Designing a minibinder for a PadR family regulator

How can a small protein grip a surface that mixes aromatic rings, acidic helices and basic strands? This site on a PadR family transcriptional regulator from Paraburkholderia poses that problem: a binder has to cover the rings while accommodating charges of both signs.

The target sequence is: MHAIVHALSLTGPVKADKSLSSHIDLTILAALDKQPMHGYALIAHLREVSDGLFDFPEGTIYPVLHALEQKGFVESDWEIGESGRKRRSYSITAAGKTELAGKAARWAQFSKAIDRFLRAAKVPKKA

The starting minibinder, 74 residues long, is: MELPDFKSIKEFDEFVKDIKDPEEYKNLMYRVVYGGNLIEDDFIEQGFDPDSTDDILKAIDYFADKYEEALKNQ

Predicted complex (target, then binder):
Amino acid sequence: MHAIVHALSLTGPVKADKSLSSHIDLTILAALDKQPMHGYALIAHLREVSDGLFDFPEGTIYPVLHALEQKGFVESDWEIGESGRKRRSYSITAAGKTELAGKAARWAQFSKAIDRFLRAAKVPKKA
Amino acid sequence: MELPDFKSIKEFDEFVKDIKDPEEYKNLMYRVVYGGNLIEDDFIEQGFDPDSTDDILKAIDYFADKYEEALKNQ
């Protein structure tokens, strides 16, 4: 069984899972490292990239974005959209990129360790 | 669901009047506020700065609490 990939595709109480909420910071920083985004686009992006696993409501995402901003990892500004309505755009800071790199390195170590166990159990390996 | 443009929290509350779950109310209000809808005057009237992220969070909690109280009195 592809334990980590399969677990990430499970749709049970994933929204309330504390371990998934502790990873939400990593996914937000990774998304914003590619490009700045409005909050609603970020919500849709997280859902799309995770095949529905990270389907977080506005009431979860915006407080997390606020906390990241308070820590100096994210910044935001109001922008005028095509409809003339202002929207809040989020971007990663230099400190946020450093935080992302650290979290990504620790995840790489963790996933390599898990992969060793999965190879020993003859679970199919994915690229 | 597609949300119309609102000119006030009173208008928003009428639109969502059938919503019983305070968490769903808050999720929709977050969408309105961060989508640039026109309810900022109600925030200012209650003493919240609509340009302050901290005040936005406090304001949404404030209006959701008032909505929840109104549901209990129905």
């Amino acid at each position: 069984m592809h334990a980590i990939v399969h677990a990430l595709s499970l749709t049970g109480p994933v929204k309330a899972d504390k371990s998934l909420s502790s990873h939400i910071d990593l996914t937000i920083l990774a998304a914003l490292d590619k490009q700045p985004m409005h909050g609603y686009a970020l919500i849709a992006h997280l859902r799309e990239v995770s095949d529905g696993l990270f389907d977080f409501p506005e009431g979860t995402i915006y407080p997390v974005l606020h906390a990241l901003e308070q820590k100096g990892f994210v910044e935001s500004d109001w922008e005028i959209g095509e409809s003339g309505r202002k929207r809040r755009s989020y971007s990663i800071t230099a400190a946020g990129k450093t935080e992302l790199a650290g979290k990504a390195a620790r995840w790489a170590q963790f996933s390599k360790a898990i992969d060793r166990f999965l190879r020993a159990a003859k679970v199919p390996k994915k690229a | 669901m597609e949300l119309p443009d609102f000119k006030s929290i009173k208008e928003f509350d009428e639109f969502v009047k059938d919503i019983k779950d305070p968490e769903e109310y808050k999720n929709l209000m977050y969408r309105v506020v961060y989508g640039g809808n026109l309810i900022e005057d109600d925030f200012i009237e209650q003493g919240f700065d609509p340009d302050s992220t901290d005040d936005i969070l406090k304001a949404i909690d404030y209006f959701a609490d008032k909505y929840e109280e109104a549901l209990k009195n129905q």

Every structure here is modeled, and every binding outcome is a prediction drawn from those models, not a measurement. Each design is made from, and compared with, the best one so far, called the template.

At the start, the binder's helix 2 lays Y30 and Y34 against the target's Y62, while helix 4 meets the target's P63, H66 and W78. The binder's acidic D5, E40 and D51 pair with the target's R85 or K86.

What happens with G35E in helix 2 and T53D in helix 4? The design ranks lower. In the template, G35 grazes the target's R85 to R87, while T53 rests on the target's H66 and hydrogen-bonds to its R88. No reliable pose emerges, so the cause is unclear.

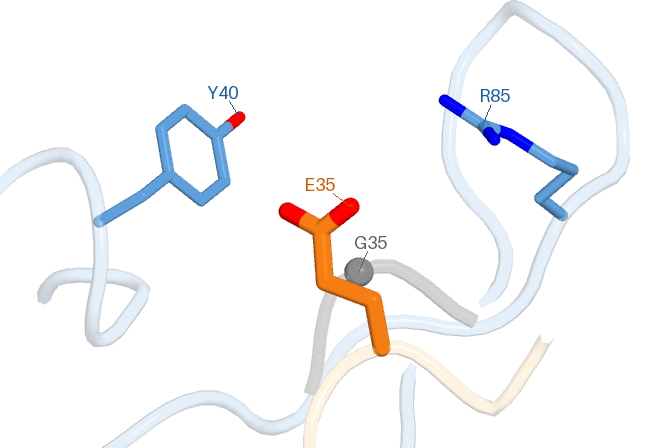
G35E is overlaid on the template's pose, with the old residue gray, the new one orange and the target's Y40 and R85 blue. Throughout, dashed lines are the polar contacts of just the one model drawn; a bond that most other predictions lack is treated as absent in the text.

How do R31I in helix 2 and D51L in a loop fare? Computed binding goes down sharply. R31 forms a salt bridge with the target's E58, as D51 does with its K86. The new pose is uncertain, but hydrocarbon side chains cannot keep those pairings, a likely cost.

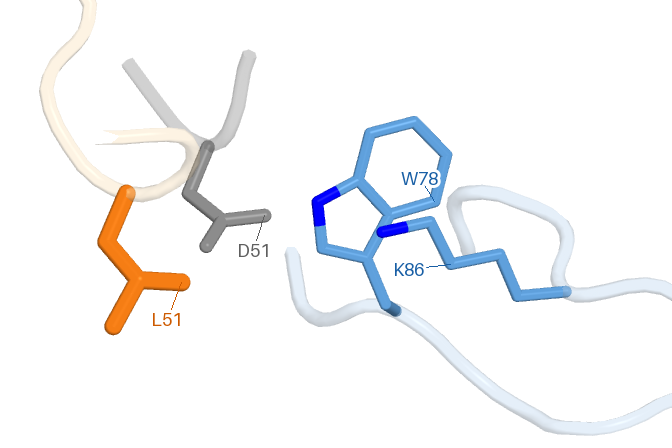
D51L is overlaid on the template's pose near the target's W78 and K86.

What about N27T in helix 2 with E40Q in helix 3? This design ranks lower and cannot be placed with confidence. Threonine may miss the hydrogen bond from N27 to the target's G59 backbone, and glutamine lacks the charge that pairs E40 with the target's K86.

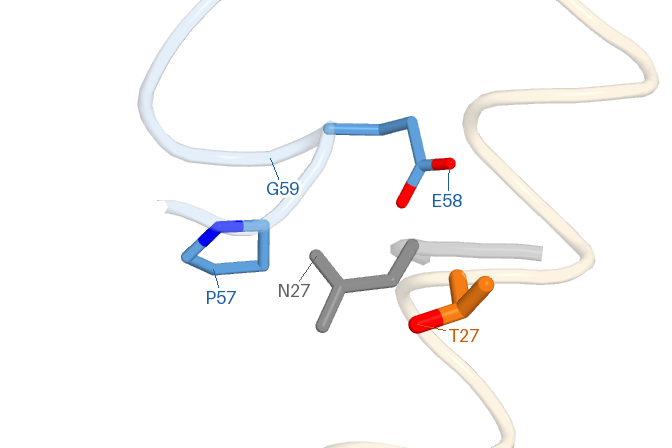
N27T is overlaid on the template's pose beside the target's P57, E58 and G59.

And if E40Q comes with I56M in helix 4? Computed binding goes down, and the pose is unreliable. Besides neutralizing a partner of the target's K86, the design puts a flexible chain where branched I56 leans on the target's W78. Either replacement could be responsible.

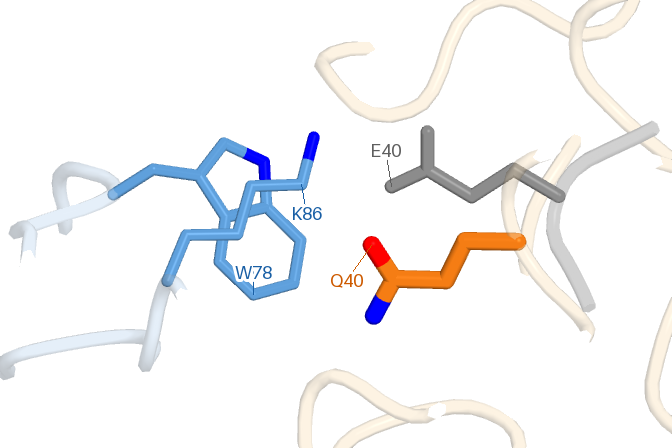
E40Q is overlaid on the template's pose near the target's W78 and K86.

What follows from P22R in helix 2 with T53D and D54H in helix 4? The design ranks far higher and becomes the template. D53 turns threonine's hydrogen bond to the target's R88 into a salt bridge, despite lying near the target's like-charged E69. H54 settles against the target's H66, which D54 only brushes, and the binder's D51 gains backbone hydrogen bonds with the target's W78 and R88. Position 22 has no lasting contact before or after, so the helix 4 pair is the likelier cause.

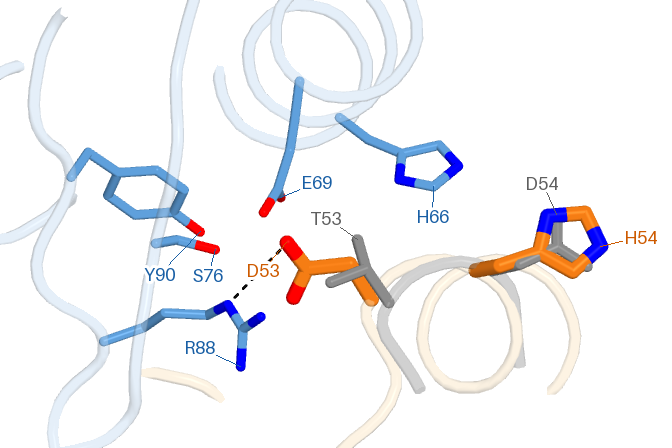
T53D and D54H appear with the target's H66, E69 and R88.

Where do H54W and L57I, both in helix 4, leave the design? It ranks lower. I57 still touches the target's P63 and H66, but W54 loses histidine's contact with that H66, and the binder's D51 loses its backbone bond with the target's R88. Tryptophan may be too bulky here.

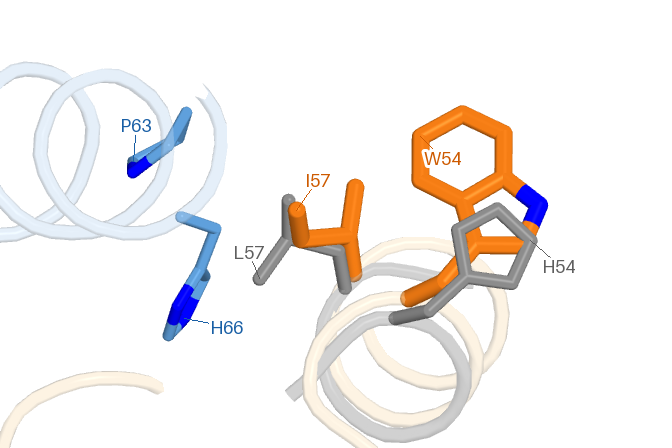
L57I and H54W are shown with the target's P63 and H66.

What is the effect of Y30H in helix 2 with N37A in a loop? Computed binding goes down steeply, with no dependable pose. Y30 spreads across the target's E58, G59, Y62 and P63, whereas N37 merely skims its R85. Shrinking the ring is therefore the more plausible cause.

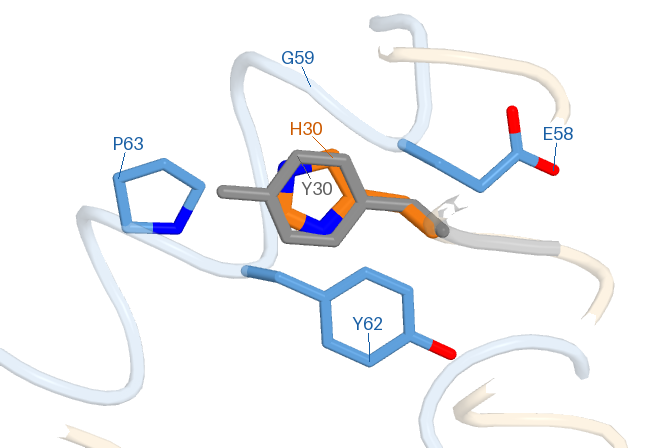
Y30H appears with the target's E58, G59, Y62 and P63.

How does G35E fare alongside L57F? This design ranks higher, and both replacements are carried forward. Where glycine hardly reaches the target, E35 forms a salt bridge with the target's R87, lies against its Y40, and hydrogen-bonds to its Y62 and Y40 backbone. F57 keeps leucine's contacts with the target's P63 and H66. The template now holds both G35E and T53D, which rank lower as a pair in the starting binder, so their value appears to depend on the surrounding sequence.

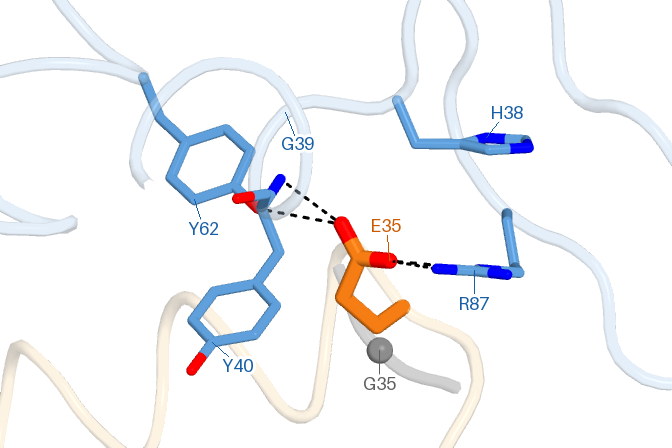
G35E is shown with the target's Y40, Y62 and R87.

What do R31N, Y34F and F57D do together? They send computed binding far down. N31 keeps only a hydrogen bond to the target's E58, giving up arginine's salt bridge and its hold on the target's Y40. F34 loses tyrosine's contact with the target's W78 and its backbone pairing with the target's R88. D57 bonds to the target's H66 but leaves its P63. Any of these losses may matter.

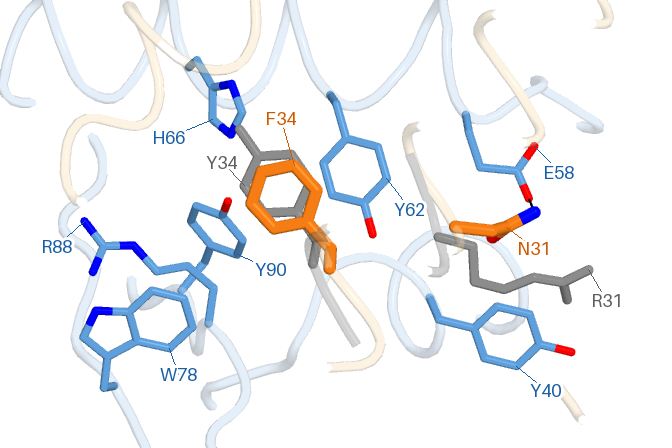
Y34F and R31N appear with the target's Y40, E58, Y62, W78 and R88.

What about Y34R, E35S and E40D? The design ranks far lower, and its pose is unresolved. Arginine would bring positive charge to where Y34 meets the target's R88, while the shorter S35 and D40 may fail to reach the target's R87 and K86, respectively.

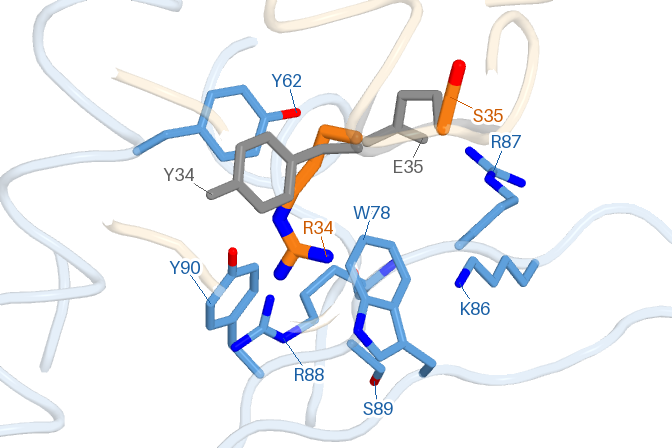
Y34R and E35S are overlaid on the template's pose near the target's Y62, W78, R87 and R88.

How does the template respond to R31Q and E35D? Computed binding goes down a long way. The binder shifts, and neither salt bridge, to the target's E58 or R87, survives at these positions. D35 still hydrogen-bonds to the target's Y62 and Y40 backbone, but the binder's Y34 leaves the target's W78 and R88. New contacts near the binder's N-terminus apparently do not compensate.

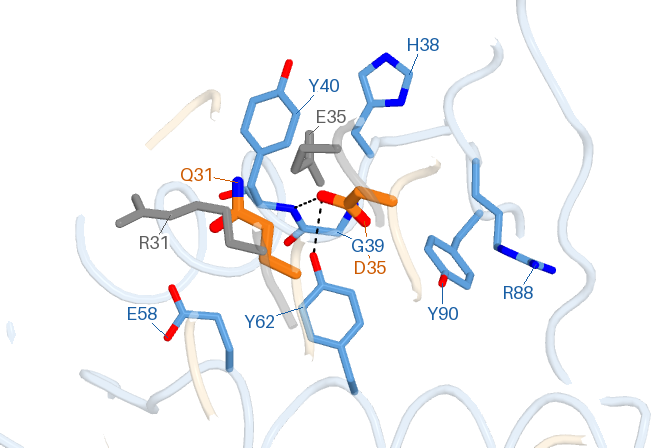
E35D and R31Q are shown with the target's Y40, E58, Y62 and R88.

What comes of V32G in helix 2 and I39A in a loop? The design ranks higher and takes over as the template. Neither old side chain steadily touches the target, and of the new residues only A39 grazes it, at R85. Elsewhere, the binder's F6 and N37 gain backbone hydrogen bonds with the target's R85, as P50 does with its K86. The binder's D5 loses its salt bridge, and R31 its hydrogen bond to the target's Y40. Smaller residues may let the loops settle closer, though direct contacts do not explain the gain.

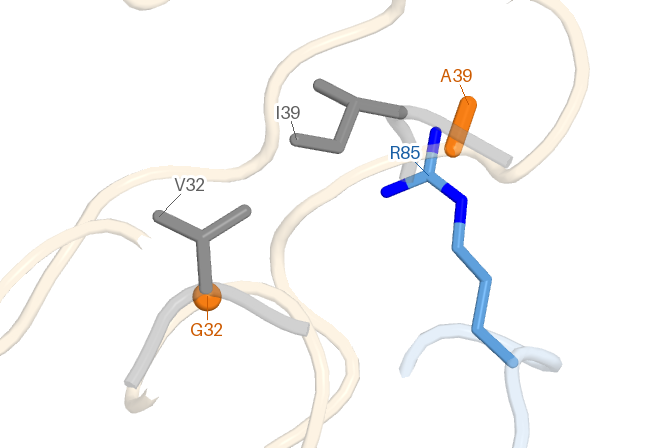
I39A and V32G appear with the target's R85.

Where does a design with E35Q and F57H rank? It ranks lower. H57 keeps contact with the target's P63 and H66 and adds its Y62. Neutral Q35, however, loses glutamate's hydrogen bonds and its salt bridge to the target's R87, suggesting that charge matters here.

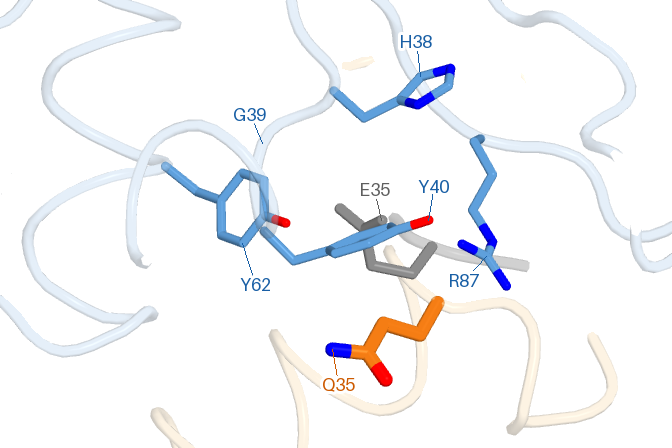
E35Q is shown with the target's G39, Y40, Y62 and R87.

What happens with the loop replacement D5F plus Y30R and I56V? Computed binding goes down markedly. F5 lies against the target's R85, which D5 only skims, but R30 misses the target's P63 and the shorter V56 no longer reaches its W78. The loops' backbone bonds with the target's R85 and K86 also vanish, so the cost is probably shared.

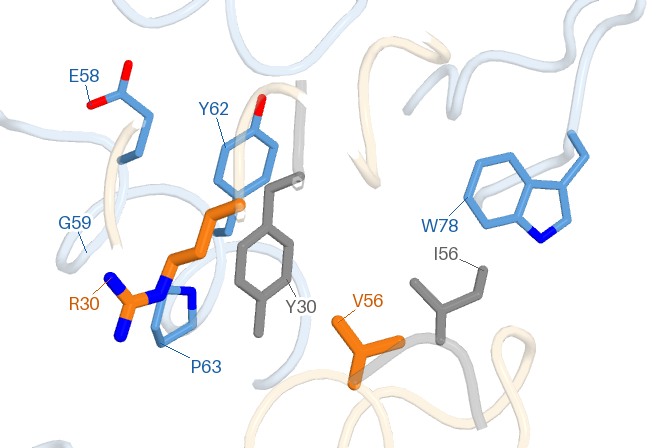
Y30R and I56V appear with the target's Y62, P63 and W78.

How do E35L, P50E and D53K fare? This design ranks far lower, without a trustworthy pose. Leucine cannot make the polar bonds of E35, and lysine would face the target's R88 with a like charge where D53 forms a salt bridge. Replacing P50 may also loosen the loop beside the target's K86.

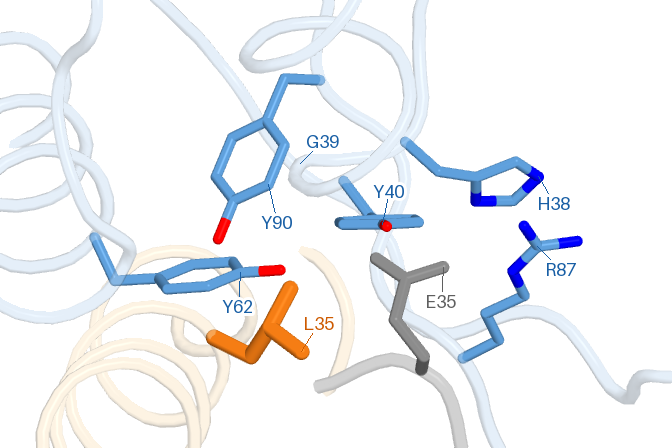
E35L is overlaid on the template's pose near the target's Y40, Y62 and R87.

What do the loop replacements D5E and K7M change? Computed binding holds about level, and the template stays. E5 reaches the target's R85 to form a salt bridge, while M7 loses lysine's faint contact there. The binder's G36 gains a backbone bond with the target's K86, but P50 loses its own, and I56 leaves the target's W78. Gains and losses seem to cancel.

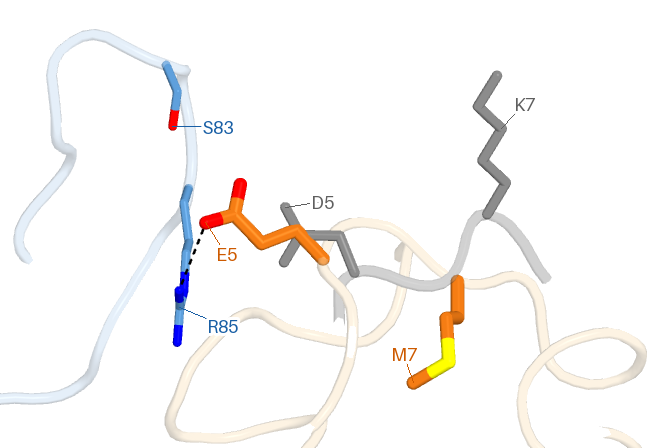
D5E and K7M are shown with the target's S83 and R85.

What results from Y34R with E35H? The design ranks far lower and has no reliable placement. It removes the ring that lies against the target's Y62, W78 and R88, along with the acid that pairs with its R87. Added positive charge probably suits this basic strand poorly.

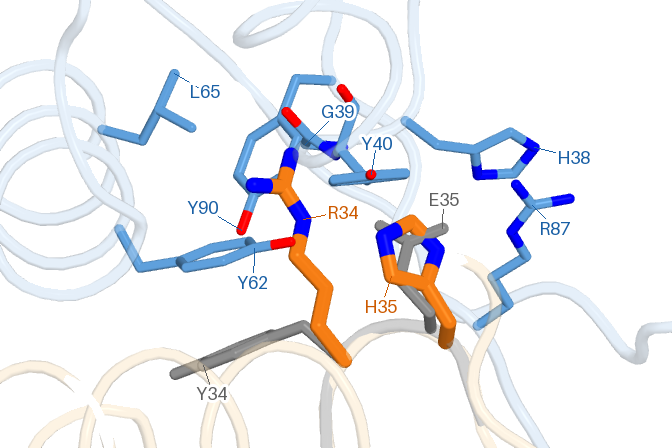
E35H and Y34R are overlaid on the template's pose near the target's Y40, Y62 and R87.

The best design overall carries P22R, V32G, G35E, I39A, T53D, D54H and L57F. It ranks far higher than the start, and its interface is confidently modeled.

Its sequence is: MELPDFKSIKEFDEFVKDIKDREEYKNLMYRGVYEGNLAEDDFIEQGFDPDSDHDIFKAIDYFADKYEEALKNQ

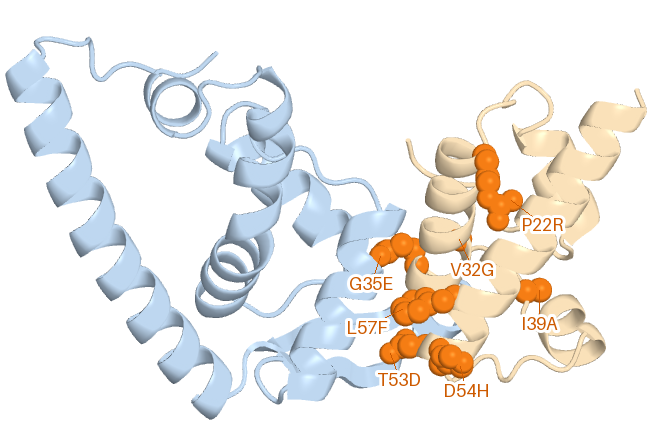
The final complex shows the target in pale blue and the binder in pale orange, with side chains that differ from the start as orange spheres.

The predictions favor a binder with hydrophobic contacts framed by matched charges, although no replacement is tested alone. The binder's Y30 and Y34 cover the surface around the target's Y62, I56 meets its W78, and F57 covers its P63 and H66. For charge, they favor arginine at binder position 31 for the target's E58, acids at 40 and 51 for its K86, and aspartate at 53 for its R88, with histidine next door at 54. In that setting, glutamate at 35 reaches the target's R87, Y62 and the backbone of its G39 and Y40, and small residues at 32 and 39 may help the loops fit. The predictions disfavor removing these charge pairs, trading the interface rings for charged side chains, shortening or neutralizing E35, and pointing positive charge at the target's basic strand.